Designing a nanobody against MAD2A

The target is the mitotic spindle assembly checkpoint protein MAD2A: MDVKTSVETKSITLQGSAQIIKDLFYYSINNILFQREIYPSDTFCRVKKWNVTLMASTDKKVKFYLDSLLKQIEVWLATKKLKKLVVAIVSVESNETVEKWEFDIETDNEVSVDGPIKSKKYDEESVRNQIGVVIRQITASVSFLPLLKDRCVFDIMAFTGDSTLPNSEWEATKDRVIKNAETTVFRDCNTGIHNVKTKVHYQVDS

The starting nanobody, numbered sequentially along its chain, is: QVQLVETGGGLVQPGGSLRLSCTASGFPIDFARITWYRQAPGKQRELVAVIISSGGNTNYTDSVRGRFTISRDNTKNMVYLQMNSLKPEDTAVYYCNVNGLGSWGQGTQVTVSS

Predicted starting complex, target first:
């Protein structure tokens, strides 16, 4: 996973920011899968990045799937098309979504490859710290998230601003509905170009 | 390079059945959300069925529920759409797709007419 070097560059491009956010998604997804025990803990290994210890899947197929998905996601970030990424936790037995992680993306209106503004001020240390905070908040979330009662699987969807297809999939399949939902909003992560707001929606006891 | 190839379409009488196949190459489907869509002439592409993860959770648009069944074979890297009790309004080009990978195949034509 490539991160911005420790070079004291004072600016970041749309492409550079997209790569950072793609890495944030990769490790956030892995952390969710680990902390929520969607896969056994011994199928993850430790990785040090952003001054935190992260978990990453060692399963070749999971890695290949996430790499393939996030390659396309990076393109959408770099072209300002990505609006939301959702990781849903679905009960196998009931086919209900019991937990949903949303990453809402806002992209700077001024930066572009072709326009007069091609980069923005970049504070690498601040961004690294913001990423660390979000990752640690995901880790800490096990203290307030309900136990998953059933065997669960994950489902990942990306939403772009140019198409209604991802939204239609949610609406047609009703995957986005969580009964008796509570929501917790985490700290934002802002690279100077992309701002990511992380939320978890979860089913509470009825 | 991720490619999805749809096969199994054809001409069938009302009340008949067809089984569509979606073959994935360059990408293991085990954890992917695989969706069948269809597009009738002059209409927008619409969702038909979805299957997520190796756990086999499925869902369907209301107009096909009970008639169509989506399934997957991870060892063959294939997804299927079994279509029973076909109606003229099921006539369309059918596509399979993986959300987040962006590519559409050529689709497979299903025509239901007497």
């Amino acid at each position: 996973m490539d991160v911005k070097t420790s070079v004291e560059t004072k600016s970041i491009t749309l492409q550079g920011s997209a790569q950072i956010i793609k890495d944030l998604f990769y490790y956030s997804i892995n952390n969710i899968l680990f902390q929520r025990e969607i896969y056994p803990s011994d199928t993850f290994c430790r990785v040090k990045k952003w001054n935190v210890t992260l978990m990453a899947s060692t399963d070749k197929k999971v890695k290949f799937y996430l790499d393939s998905l996030l390659k396309q996601i990076e393109v959408w970030l770099a072209t300002k098309k990505l609006k939301k990424l959702v990781v849903a936790i679905v009960s196998v037995e009931s086919n209900e979504t019991v937990e949903k992680w949303e990453f809402d993306i806002e992209t700077d209106n001024e930066v572009s490859v072709d326009g007069p503004i091609k980069s923005k001020k970049y504070d690498e240390e601040s961004v690294r710290n913001q990423i660390g905070v979000v990752i640690r908040q995901i880790t800490a979330s096990v203290s307030f998230l309900p136990l998953l009662k059933d065997r669960c699987v994950f489902d990942i969807m990306a939403f772009t601003g140019d198409s209604t297809l991802p939204n239609s999939e949610w609406e047609a399949t009703k995957d986005r509905v969580i009964k008796n939902a509570e929501t917790t909003v985490f700290r934002d992560c802002n690279t100077g170009i992309h701002n990511v707001k992380t939320k978890v929606h979860y089913q509470v006891d009825s | 390079q991720v490619q999805l190839v749809e096969t199994g379409g054809g001409l069938v009488q009302p009340g008949g059945s067809l089984r569509l196949s979606c073959t994935a190459s360059g990408f293991p489907i085990d954890f992917a959300r695989i969706t069948w869509y269809r597009q009738a002439p002059g209409k927008q592409r619409e969702l038909v069925a979805v299957i997520i993860s190796s756990g086999g959770n499925t869902n369907y648009t209301d107009s096909v529920r009970g008639r169509f069944t989506i399934s997957r074979d991870n060892t063959k890297n294939m997804v299927y759409l079994q279509m029973n009790s076909l109606k003229p309004e099921d006539t369309a080009v059918y596509y399979c797709n993986v959300n987040g990978l962006g590519s559409w195949g050529q689709g497979t034509q299903v025509t239901v007419s007497s």

All structures and binding effects described here are predicted by computation, and none has been measured.

The first mutant, R33V/L101I, sends computed binding sharply down. In the starting design, R33 of CDR1 forms salt bridges with target D155, E169 and D175, while L101 of CDR3 rests against target S68. The mutant cannot be placed reliably on the target. Losing the charge pairing is a plausible cause, although this mutant cannot separate the two mutations.

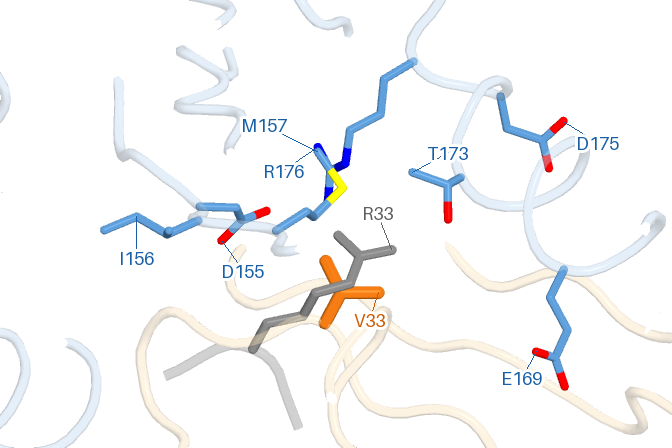
R33V is shown near target D155, E169 and D175, with the old side chain gray, the new one orange and target residues blue. In every panel, a dashed line is a polar contact in that particular model; the text counts only contacts that most of the models share.

N59D, in CDR2, leaves predicted affinity about the same, so the starting design remains the incumbent, the best so far. The asparagine lies against target T173, whereas the aspartate sits near the like charge of target D175. Binder N99 also loses its hydrogen bond to the backbone of target A158, apparently at little net cost.

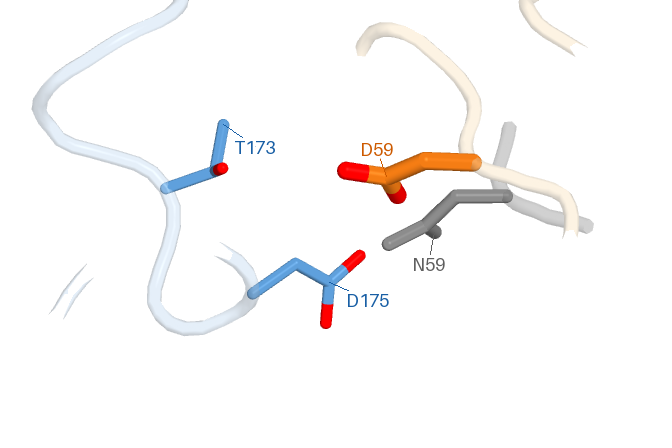
N59D is shown with target T173 and D175.

F27N, in CDR1, is expected to hurt. The phenylalanine only grazes target F64 and S68, and the asparagine makes fuller contact with F64. Contacts appear elsewhere, but the hydrogen bond from binder N99 disappears. The aromatic ring may matter mainly for supporting its own loop.

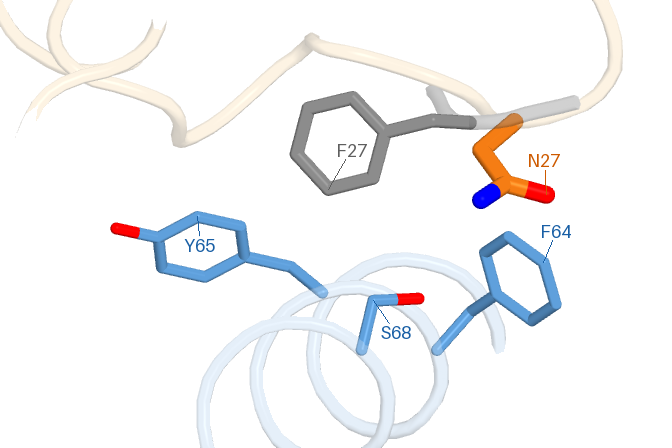
F27N is shown with target F64, Y65 and S68.

With G55S in CDR2, predicted affinity decreases. A faint contact with target V92 gives way to one with V153, and the nanobody shifts, losing contacts made by its Y37, S53 and N99 while gaining one through S54. The loop may need the backbone freedom of glycine here.

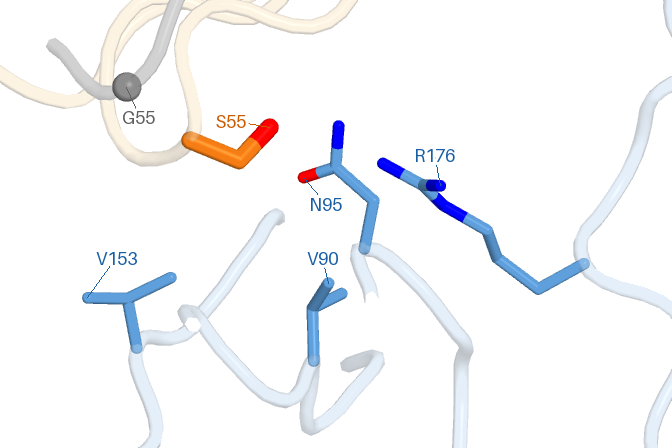
G55S is shown near target V90, N95 and V153, with the old binder laid onto the new pose.

For R33F, the predicted effect is strongly negative, and no dependable binding arrangement emerges. Phenylalanine offers bulk but cannot replace arginine's salt bridges. Taken with the valine mutant, this suggests that the target's acidic patch needs a positively charged partner.

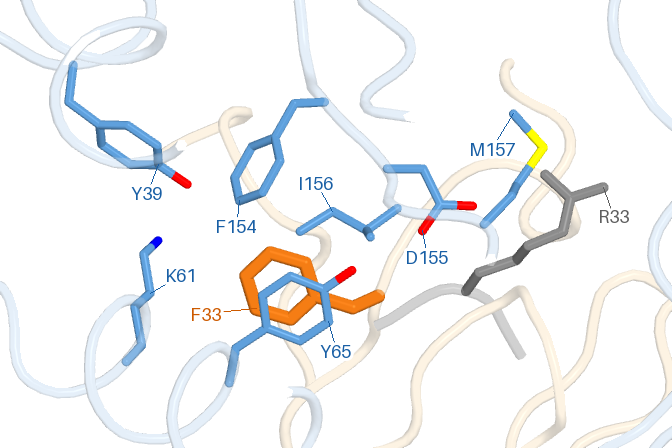
R33F is shown with target F154, D155 and M157.

T58S, in CDR2, outperforms the starting design in silico and becomes the incumbent. Both residues hydrogen-bond to target N95 through the backbone, so the contacts do not explain why removing a methyl group helps.

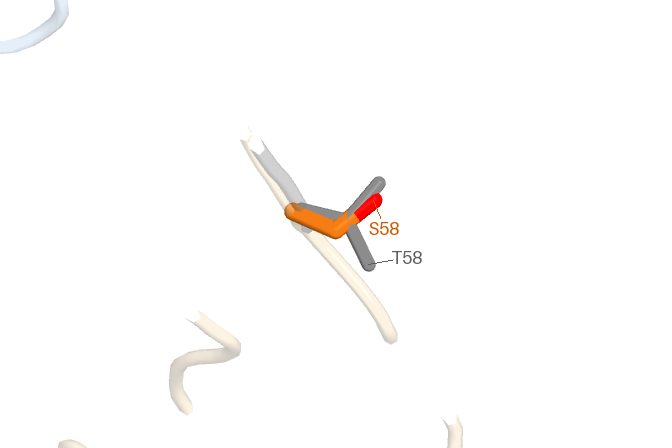
T58S is shown with no target residue close enough to draw.

When G26M is added in CDR1, computed binding goes down steeply. Methionine, like glycine, merely brushes target F64, and binder N99 loses its hydrogen bond. Since that bond was lost harmlessly with N59D, a disturbed loop conformation may be the larger problem.

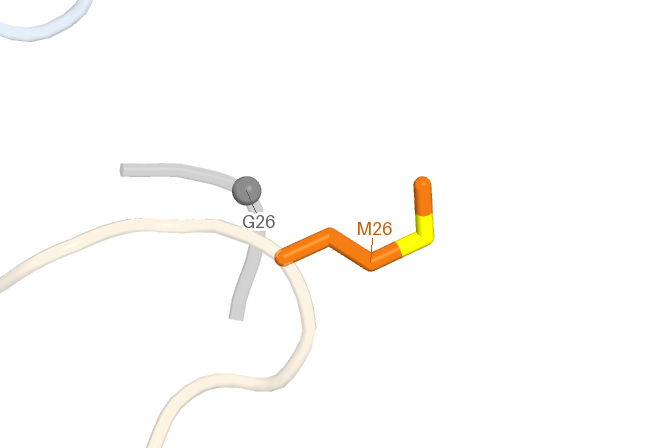
G26M is shown with the old binder laid onto the new pose and no target residue within drawing range.

G26W, at the same position, underperforms the incumbent in silico. Tryptophan does settle against target F64, but binder N59 leaves target T173 and the N99 hydrogen bond again breaks. The larger replacement costs less than methionine, which points to a need for glycine's flexibility more than a simple size limit.

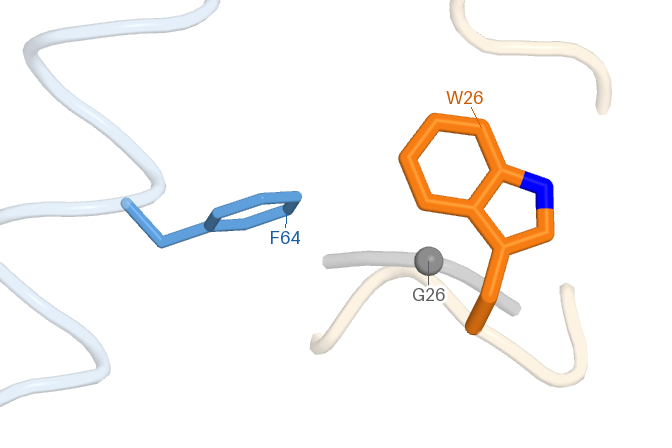
G26W is shown beside target F64, with the old binder laid onto the new pose.

N99D, in CDR3, is expected to hurt badly. The asparagine contacts target M157 and hydrogen-bonds to the A158 backbone, while the aspartate only skims target L69 and W170. The two side chains are similar in shape, so the likely costs are losing the amide's hydrogen-bond donor and placing a charge among nonpolar neighbors.

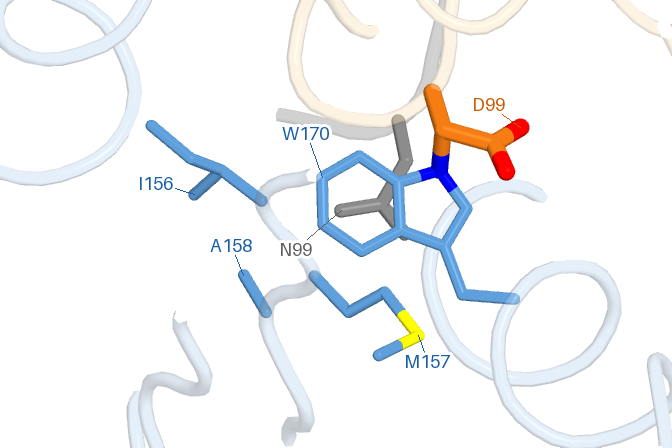
N99D is shown with target M157, A158 and W170.

With P28W in CDR1, predicted affinity decreases greatly. Proline sits against target F64, and tryptophan extends that contact to K60 and K61, while binder N99 loses touch with target M157. The wider reach presumably cannot make up for proline's compact, rigid shape.

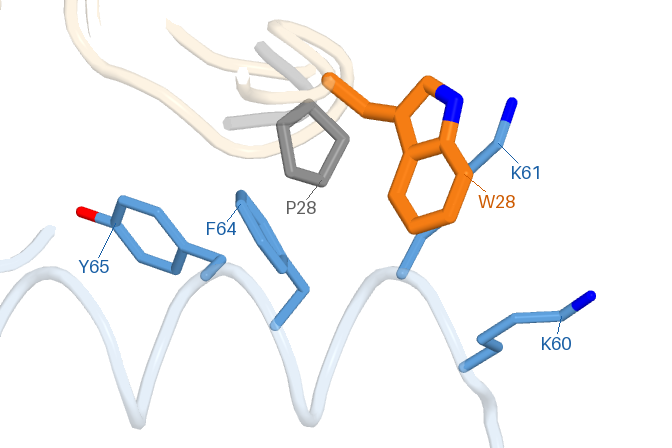
P28W is shown with target K60, K61 and F64.

The CDR2 double mutant S53G/N57L makes computed binding go up, and both mutations join T58S in the incumbent. Position 53 gives up its contact with target V153 and just grazes F154. Position 57 trades hydrogen bonds to target N95 and the S91 backbone for packing against V90, V92 and N95. Leucine plausibly suits the two valines, and glycine may let the loop adjust, but neither mutation can take the credit alone.

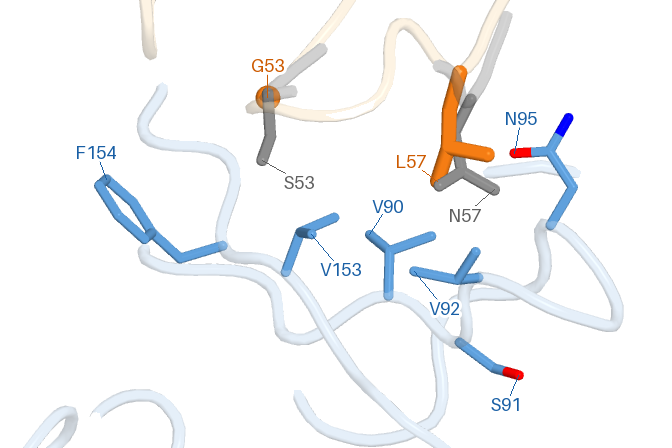
N57L and S53G are shown with target V90, V92, N95, V153 and F154.

The predicted effect of A32G, in CDR1, is negative. Alanine's methyl group rests on target Y65, which glycine hardly reaches. Binder N99 gains contacts with target Y65 and L69, but these seem not to compensate for the lost packing or a looser backbone.

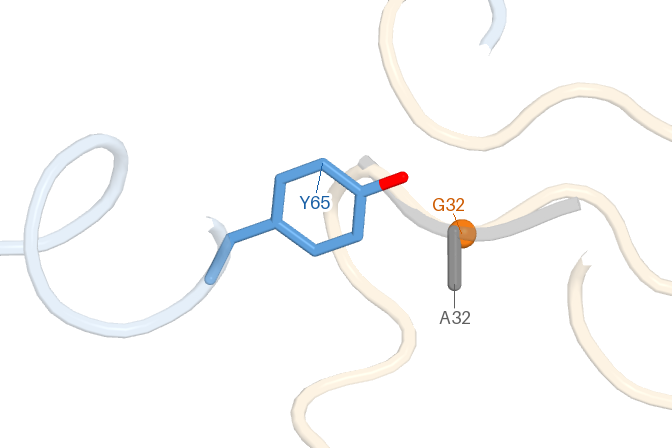
A32G is shown beside target Y65.

P28Y underperforms in silico. In the incumbent, the proline lies against target F64 and Y65, whereas tyrosine contacts K61 and F64. Both aromatic replacements thus do worse than proline, consistent with a small ring that fits this helix surface and stiffens CDR1.

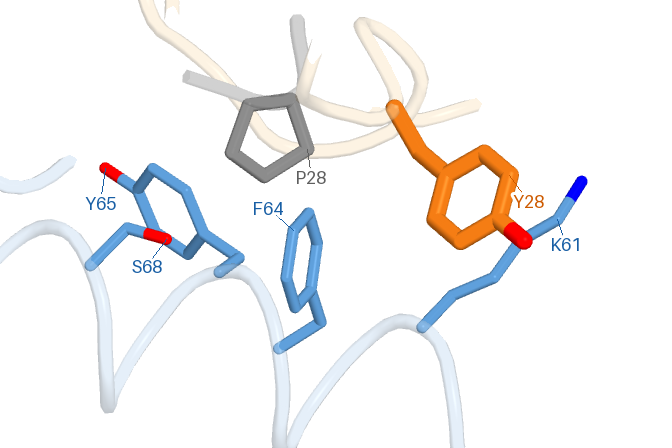
P28Y is shown with target K61, F64, Y65 and S68.

A32W brings computed binding far down. Tryptophan reaches beyond target Y65 to S68 and L69, but binder F27 exchanges its contacts with Y65 and S68 for one with target F64, suggesting crowding. Alanine appears to be about the size this space accepts, with glycine too small and tryptophan too large.

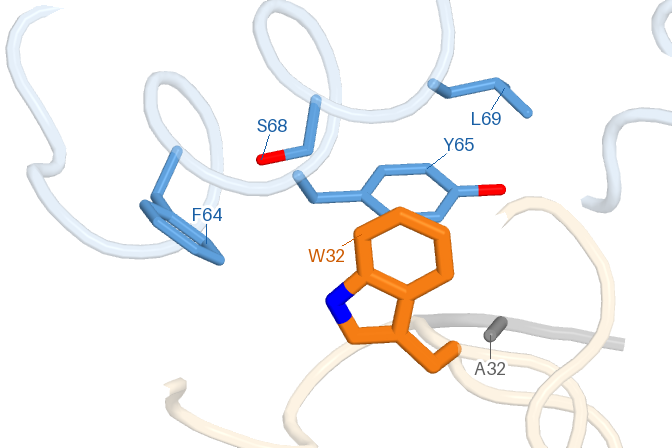
A32W is shown with target F64, Y65, S68 and L69.

With G100A in CDR3, predicted affinity increases, and this mutant becomes the incumbent. Glycine has no consistent target contact, while alanine meets target L69. Binder R33 also regains a salt bridge with target D175, although binder F27 and N59 lose contacts. The added methyl group probably fills a small hydrophobic gap.

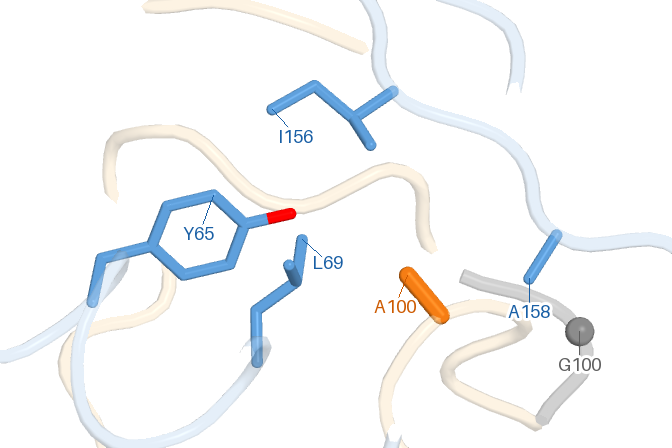
G100A is shown near target Y65, L69 and A158, with the old binder laid onto the new pose.

I52K/N99F, spanning CDR2 and CDR3, is expected to hurt. At position 52, lysine gives up isoleucine's contact with target V90 and gains hydrogen bonds to N95 and a salt bridge with D175. At 99, phenylalanine replaces the bond to target A158 with packing against Y65, L69 and W76. The nanobody shifts, and its D30, A100 and L101 lose packing contacts. That displacement may outweigh the gains, though either mutation could be responsible.

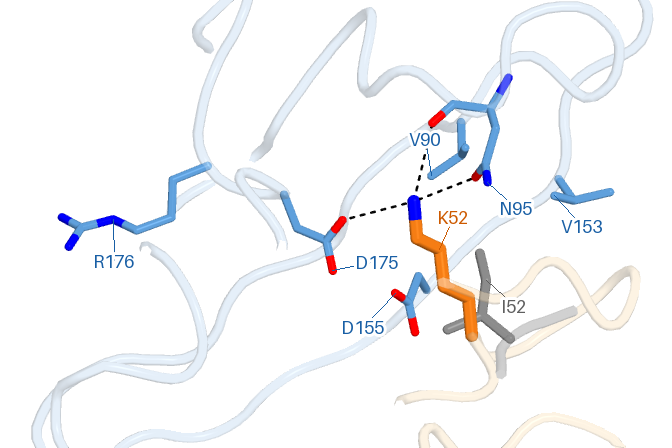
I52K is shown with target V90, N95, D155 and D175.

The best design overall carries S53G/N57L/T58S/G100A. It far outperforms the starting nanobody in silico, and its interface is predicted with confidence.

Its sequence is: QVQLVETGGGLVQPGGSLRLSCTASGFPIDFARITWYRQAPGKQRELVAVIIGSGGLSNYTDSVRGRFTISRDNTKNMVYLQMNSLKPEDTAVYYCNVNALGSWGQGTQVTVSS

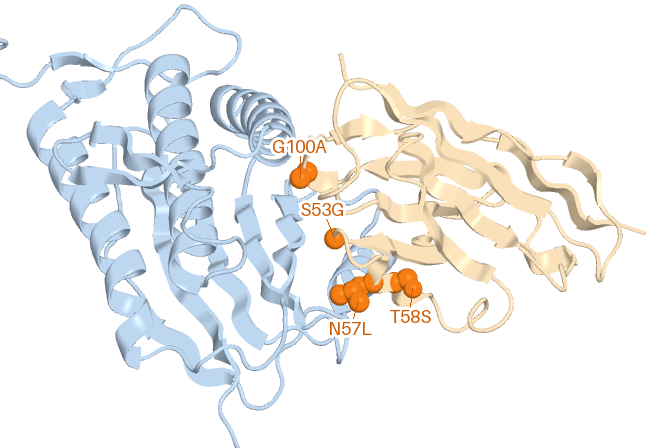
The whole final complex is shown with the target pale blue, the binder pale orange and the side chains that differ from the start as orange spheres.

Against this target, the predictions favor a binder that combines charge pairing with closely fitted nonpolar contacts. Binder position 33 calls for arginine, facing target D155 and D175, while binder D30 pairs with target K61. The target helix bearing F64, Y65 and L69 is best met by compact P28, A32 and A100, alongside the binder's larger F31 and L101. In CDR2, the favored combination sets hydrophobic I52 and L57 against target V90, with glycine at 53 and serine at 58. Binder position 99 favors a neutral amide that can reach the backbone of target A158.

The predictions disfavor removing the binder's charge at 33, adding an acid at 99, replacing G26 or G55, exchanging F27 for asparagine, stripping the methyl group from 32, and putting large aromatics at 28 or 32. Bulky residues that touch more of the target repeatedly lower predicted affinity, so the favored side chains are those that fit the available space.